The target was ribosomal RNA small subunit methyltransferase G, from bacteria.

Target sequence: MSERFIKTLSEGLSIMNLNPQGEVLRSFATYFNELKRWSAAYNITSLRDEREIALMLFLDSLLYLRAFRQKPGLKILDVGSGGGFPGLVIKVAIPMVEVTLLEPSRKRVAFLRHIIKKLKLHGADVVQGSIEDFVKVPRLYDVITTKALFRLYDFITKAAPLISDGGILVLSKGPNYGEELDEAERKLQERIKDYSIDIIPLAIPTTGIERNIIVVKKQNPSDTPGR

Starting nanobody, numbered sequentially along the chain: QVQLVESGGGLVQAGGSLRLSCAASGYTSSLVIVGWFRQAPGKEREGVAAMYWDTGQTLYADSVKGRFTISRDKGKNTVYLQMDSLKPEDTATYYCAALTKSTTTARWSHWGQGTQVTVSS

Backbone model:
Amino acid sequence: MSERFIKTLSEGLSIMNLNPQGEVLRSFATYFNELKRWSAAYNITSLRDEREIALMLFLDSLLYLRAFRQKPGLKILDVGSGGGFPGLVIKVAIPMVEVTLLEPSRKRVAFLRHIIKKLKLHGADVVQGSIEDFVKVPRLYDVITTKALFRLYDFITKAAPLISDGGILVLSKGPNYGEELDEAERKLQERIKDYSIDIIPLAIPTTGIERNIIVVKKQNPSDTPGR
Amino acid sequence: QVQLVESGGGLVQAGGSLRLSCAASGYTSSLVIVGWFRQAPGKEREGVAAMYWDTGQTLYADSVKGRFTISRDKGKNTVYLQMDSLKPEDTATYYCAALTKSTTTARWSHWGQGTQVTVSS
Repeated sequence: MSERFIKTLSEGLSIMNLNPQGEVLRSFATYFNELKRWSAAYNITSLRDEREIALMLFLDSLLYLRAFRQKPGLKILDVGSGGGFPGLVIKVAIPMVEVTLLEPSRKRVAFLRHIIKKLKLHGADVVQGSIEDFVKVPRLYDVITTKALFRLYDFITKAAPLISDGGILVLSKGPNYGEELDEAERKLQERIKDYSIDIIPLAIPTTGIERNIIVVKKQNPSDTPGR
Repeated sequence: QVQLVESGGGLVQAGGSLRLSCAASGYTSSLVIVGWFRQAPGKEREGVAAMYWDTGQTLYADSVKGRFTISRDKGKNTVYLQMDSLKPEDTATYYCAALTKSTTTARWSHWGQGTQVTVSS
């Protein structure tokens, strides 16, 4: 039923040196089966092929784990979460973090809440809305993710009010990320010094598909003399 | 409802050891994940160590890996944090916390009162 998905996922996890417990793999299998079921009735994702879903949605999301150090209670915001990529996949993989999934689509929100309930996930919630409306209420996150939805400059500027001190933004980009990096440096001008930007060059496991994980770290407040 | 009470804090010299205890009472069959958080003056509360109540699977913050050990005694409904090789930067109020089987919100919702740990240089 989900044999190609599990085979592809397991091969990718092995390449990433991730040895998830069987319960986590069963959770991913359940997640995949519900994604297929709901996508038959709603447009949760346009992808239909089991191998493609494992590679482009699940393993691609798991690359984000390279961007941050795990700790209990880490507060993660996933902007434009869609079917839960990367945010809900991250939550399944490291269940002791807190995740907020921000998604404007009512149907996708319903799907995300269904998966959270089905997998009995604790410390996850879903907020229906856009980042433009979400920033109007004060909230701070340690890690803010998005899956190739924004250009780098746009994501930095829209998410900046939500970053905790020392918090990070994480995006995944293909081989042409240099243009977006140049744009961000040019448009931020002197504000670029409020951030440090690191690039982690990766590939979706078992493939040659390049994914550059861009980590934008907010520097400690610079308004205090001496740091 | 679950109630959490910490004990075992105190003053210790750098390089020393301290063991914190957290007694859980009330509806303890609802425990899913138990853990320890800390808050230094002027800083946000941060997670230190956590454990699944049933399986014992753990997660540690990188800053304490290899120095701190979370454990529990299910018969006594007690969670422990063994802190070895303590550093001055470990100085903080330490809180026991729990995630429980909630029908609506499954966030870290149950907190102890906190116990002070001070590490002198």

All structures and binding effects described here were predicted by a model, and none was measured experimentally.

## Round 1: I33L and L99I

Once I33L and L99I were in the nanobody, predicted affinity was lower than that of the starting design. I33, in CDR1, had rested against target M96, and L99, in CDR3, against target H122. Both replacements kept size and hydrophobicity while moving a branch point, yet the variant could not be placed reliably on the target.

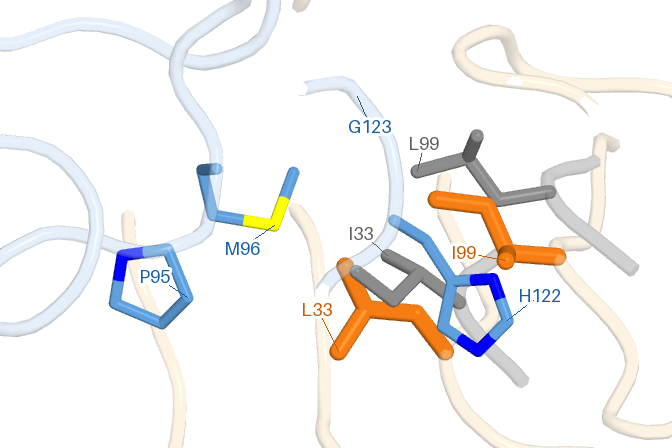
I33L and L99I near target P95, M96, H122 and G123, with old side chains in gray, new ones in orange and target residues in blue. The close-ups each come from a single predicted structure, whose polar contacts are dashed; the text counts only contacts that most of the models share.

## Round 2: V32N

In silico, V32N lowered affinity for the target. V32, in CDR1, had lain against target H122, whereas the variant had no dependable binding geometry. A polar amide may have been a poorer partner than valine for the histidine ring.

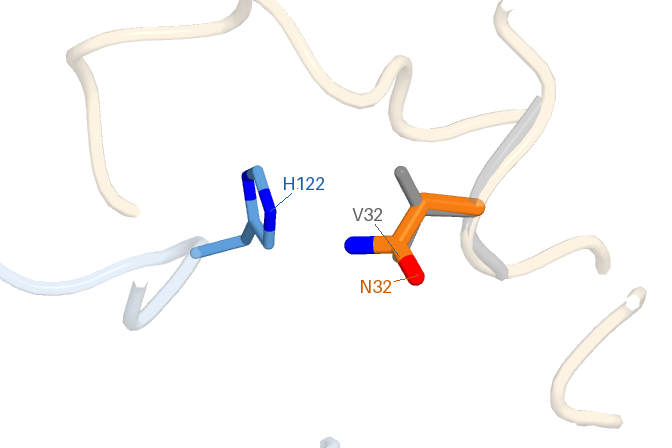
V32N beside target H122, with the variant laid onto the earlier design's pose.

## Round 3: A106Y

Binding was evaluated for A106Y, which was predicted to hurt it. A106, in CDR3, had only grazed target G123. The tyrosine variant's placement was uncertain, possibly because there was too little room for an aromatic ring.

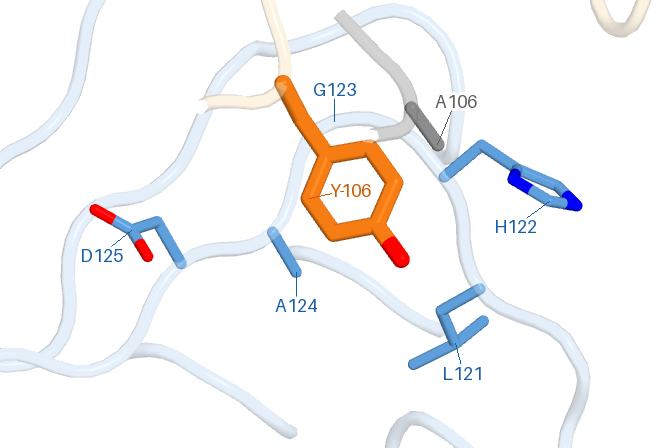
A106Y beside target residues L121 to D125.

## Round 4: R107K

The sequence containing R107K was predicted to bind about as tightly as the starting design. R107, in CDR3, had formed a hydrogen bond with target T100 and a salt bridge with target D125. Lysine kept the positive charge but merely brushed target E98, while binder Q57 gained contact with target Q21. The arginine's particular bonds therefore seemed dispensable, but with no gain the replacement was not retained.

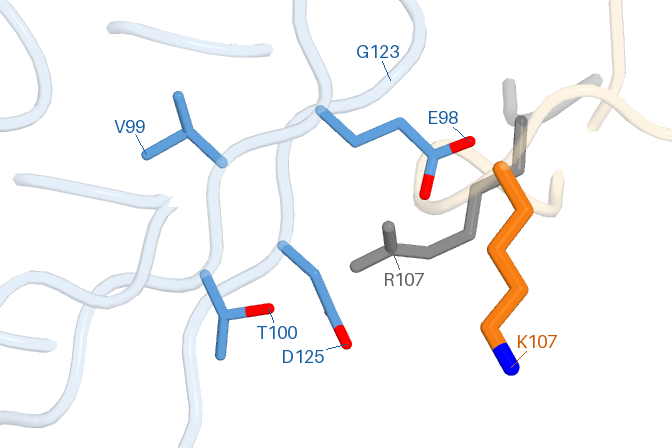
R107K near target E98, T100 and D125.

## Round 5: A50V and A106L

Per the model, A50V with A106L probably impaired recognition of the target. A50, in CDR2, had nestled against target P72 and M96, and A106 had lightly touched target G123. Either larger side chain might have crowded the interface, but no trustworthy complex emerged to distinguish their effects.

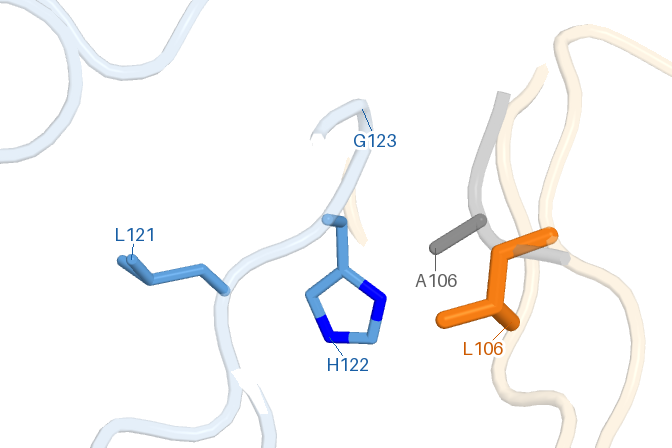
A106L near target L121, H122 and G123, with the variant laid onto the earlier design's pose.

## Round 6: T100D and K101R

With T100D and K101R in the binder's CDR3, computed affinity fell. Both original residues had made only glancing contact with target H122. The pair added a negative charge and enlarged a positive side chain, and the binding mode became uncertain. Such marginal contacts did not explain the loss.

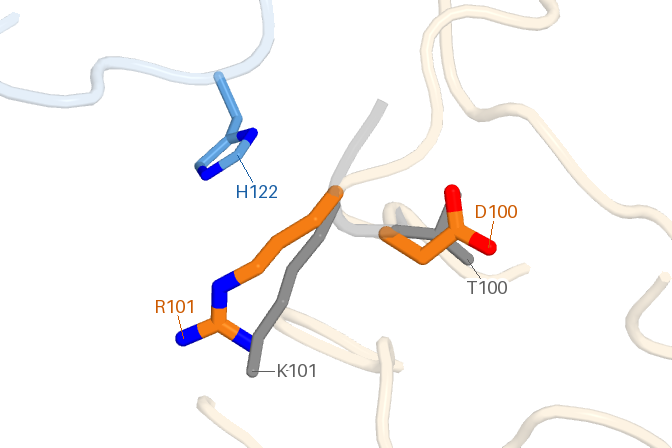
T100D and K101R near target H122, with the variant laid onto the earlier design's pose.

## Round 7: A50I and A106I

In silico, A50I with A106I reduced affinity. Bulky, branched side chains replaced the binder's methyl groups beside target P72 and M96 and near target G123, and the model found no convincing fit. As in round 5, crowding was plausible but could not be assigned to either position.

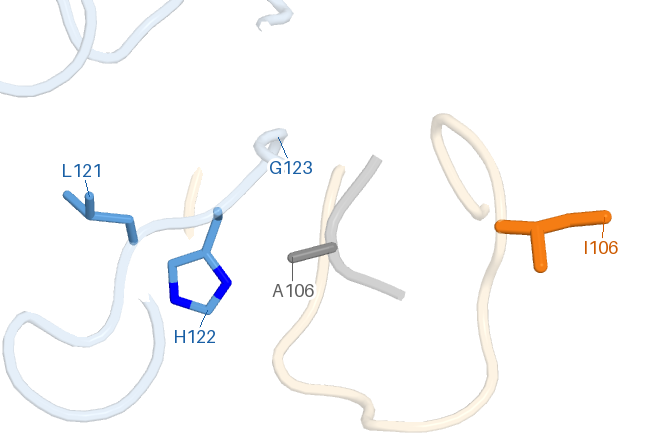
A106I near target L121, H122 and G123, with the variant laid onto the earlier design's pose.

## Round 8: I33L

Evaluated alone, I33L hurt predicted binding. The isoleucine had contacted target M96, while the leucine variant again lacked a reliable placement. This replacement was thus sufficient for a loss like that of round 1, suggesting that side-chain shape mattered here beyond hydrophobicity.

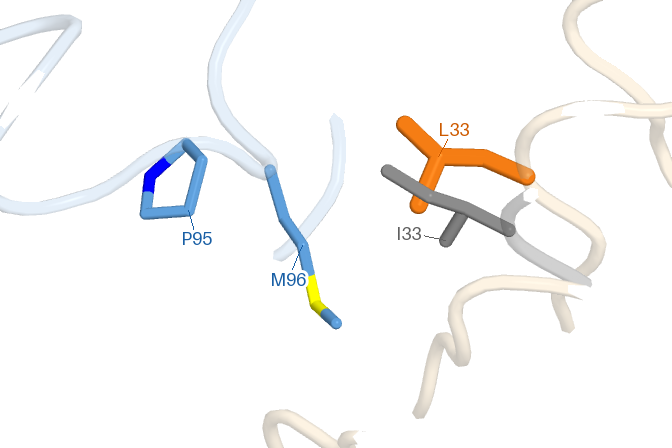
I33L beside target P95 and M96.

## Round 9: V32E and R107K

The sequence containing V32E and R107K bound more loosely in the model. Neither the V32 contact with target H122 nor the R107 bonds to target T100 and D125 had a dependable counterpart in the variant. Because R107K alone had been roughly neutral, glutamate was the likelier cause, consistent with a preference for a nonpolar residue at position 32.

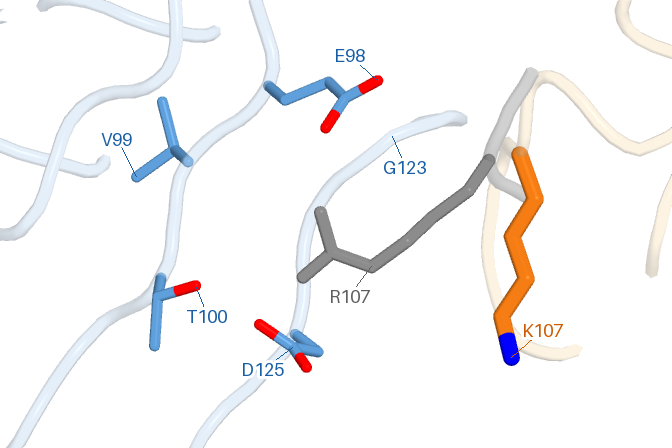
R107K near target E98, T100 and D125, with the variant laid onto the earlier design's pose.

## Round 10: L59F and A106P

Per the model, L59F with A106P probably weakened recognition. L59, in CDR2, had fitted against target K71, P72 and M96, while A106 had skimmed target G123. The variant's position was unresolved. Phenylalanine may have been too large, or proline may have constrained CDR3 unfavorably.

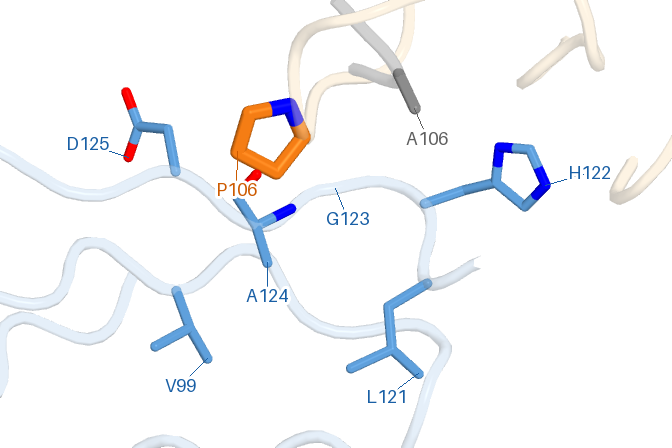
A106P near target V99 and L121 to D125, with the variant laid onto the earlier design's pose.

## Round 11: W108T

Once W108T was introduced, expected affinity was lower. The CDR3 tryptophan had lain against target G73 and E98, and without it no credible arrangement was found. Threonine probably could not replace the broad surface of the indole ring. The starting sequence remained the best design so far.

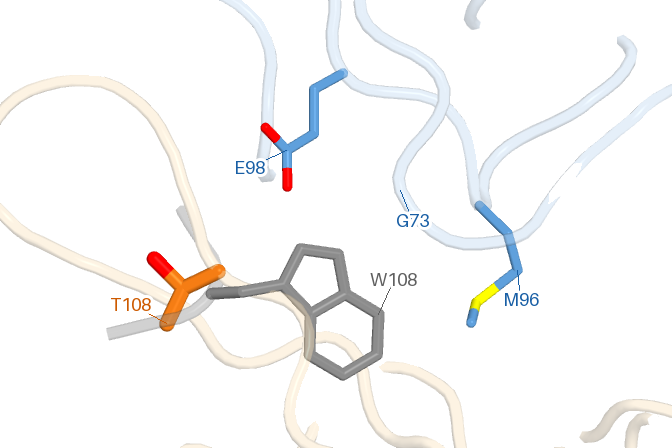
W108T near target G73, M96 and E98.

## Round 12: I33H and L99I

In silico, I33H with L99I raised affinity, and both were carried forward. H33 met target M96 and I99 met target H122, just as their predecessors had, so these contacts did not explain the gain. The contrast with round 1 favored histidine over leucine at position 33, but neither replacement's share of the improvement was isolated.

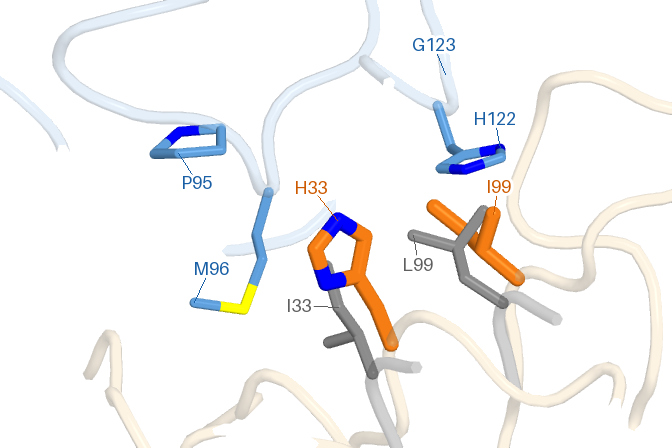
I33H and L99I near target P95, M96, H122 and G123.

## Round 13: Q57Y

Binding was evaluated for Q57Y, which was predicted to hurt it severely. In the best design so far, Q57 of CDR2 lay against target Q21 and hydrogen-bonded to it. The tyrosine variant could not be positioned with confidence, perhaps because a rigid ring could not substitute for the flexible amide side chain.

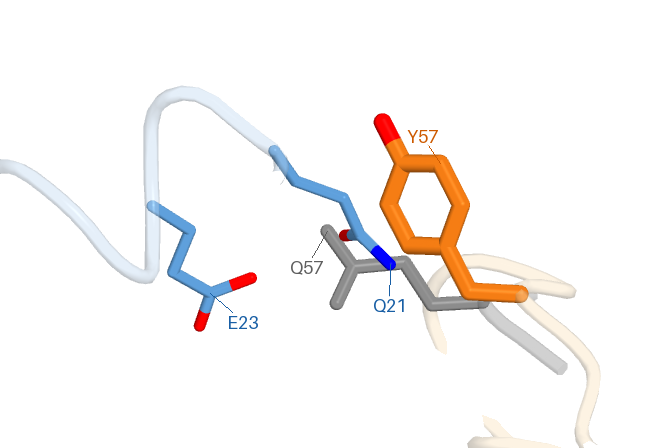
Q57Y near target Q21 and E23.

## Round 14: Y52E and R107T

The sequence containing Y52E and R107T was predicted to bind more tightly and became the best design so far. Y52, in CDR2, had contacted target P95 and M96. Glutamate kept the M96 contact but approached the similarly charged target E23. R107 had leaned on target E98 and hydrogen-bonded to target T100, whereas threonine hydrogen-bonded to E98. Binder H33 also gained a hydrogen bond to the backbone of target P95, which may have helped offset any repulsion.

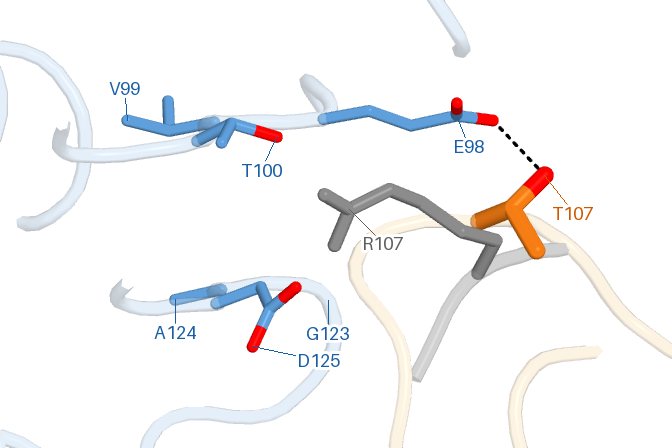
R107T near target E98, T100 and D125.

## Round 15: T107R

Per the model, T107R probably enhanced recognition, and this reversion was kept. The threonine's hydrogen bond to target E98 gave way to arginine packing against that residue, where a long, positive side chain plausibly suited the acidic partner. Binder A106 also reached E98, although framework E44 came near the like-charged target D165. The design now differed from that of round 12 only by Y52E, which identified that replacement as beneficial in the predictions.

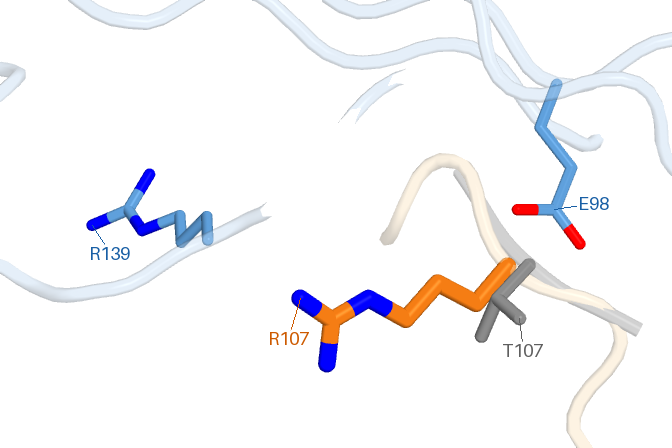
T107R near target E98 and R139.

## Round 16: E52T

Once E52T was in the sequence, predicted affinity rose, and the replacement was retained. Glutamate had pressed against target M96, while threonine only brushed P95 and M96, and binder Q57 gained contact with M96. The unfavorable approach of binder E44 to target D165 disappeared, as did the contact of binder A106 with target E98. The progression from tyrosine through glutamate to threonine suggested that a smaller residue let its neighbors settle against the target.

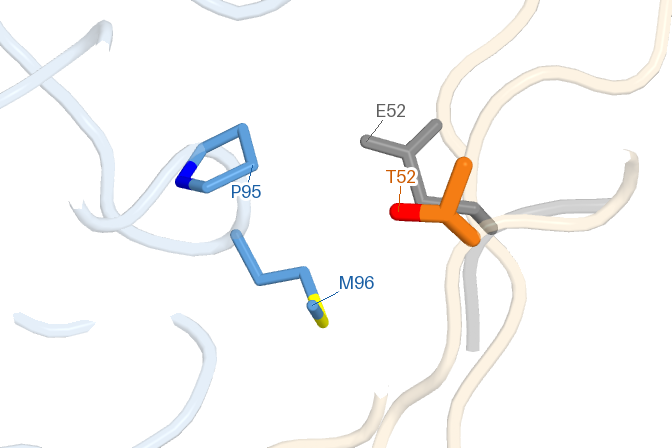
E52T beside target P95 and M96.

## What the predictions favored

The best design overall carried I33H, Y52T and L99I, and was predicted to bind far better than the starting nanobody, with a confidently modelled interface.

Final sequence: QVQLVESGGGLVQAGGSLRLSCAASGYTSSLVHVGWFRQAPGKEREGVAAMTWDTGQTLYADSVKGRFTISRDKGKNTVYLQMDSLKPEDTATYYCAAITKSTTTARWSHWGQGTQVTVSS

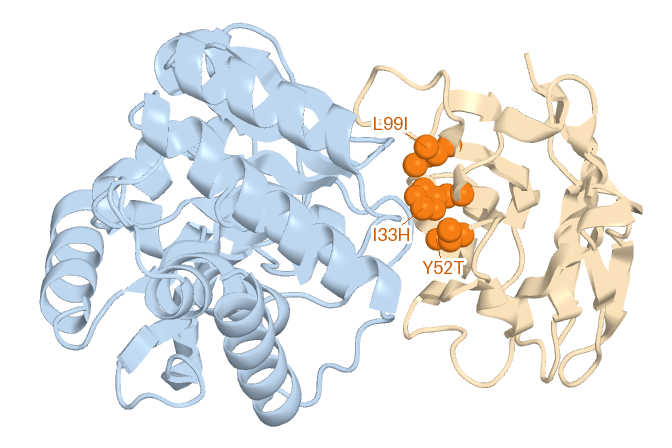
The final complex, with the target in pale blue, the binder in pale orange and side chains differing from the start as orange spheres.

The predictions favored close packing around target P72, P95 and M96, supplied by binder H33, F37, A50, Q57 and L59, with a small, neutral residue at position 52. H33 also hydrogen-bonded to the target's P95 backbone, and framework E46 formed a salt bridge with target K71.

Target H122 was met by the aliphatic binder residues V32 and I99 and by a backbone hydrogen bond from binder T100, while binder A106 rested on target A124. Binder W108 provided a large aromatic surface against target M96 and E98, with backbone-mediated hydrogen bonds to both. Position 107, beside target K75 and E98, appeared best served by a long, positive side chain.

In the binder, the predictions disfavored polar or acidic residues at position 32, leucine at 33, tyrosine at 57 or 106, and threonine at 108. Enlarging A50 or L59 and combining T100D with K101R also fared poorly, although those replacements were examined only in pairs.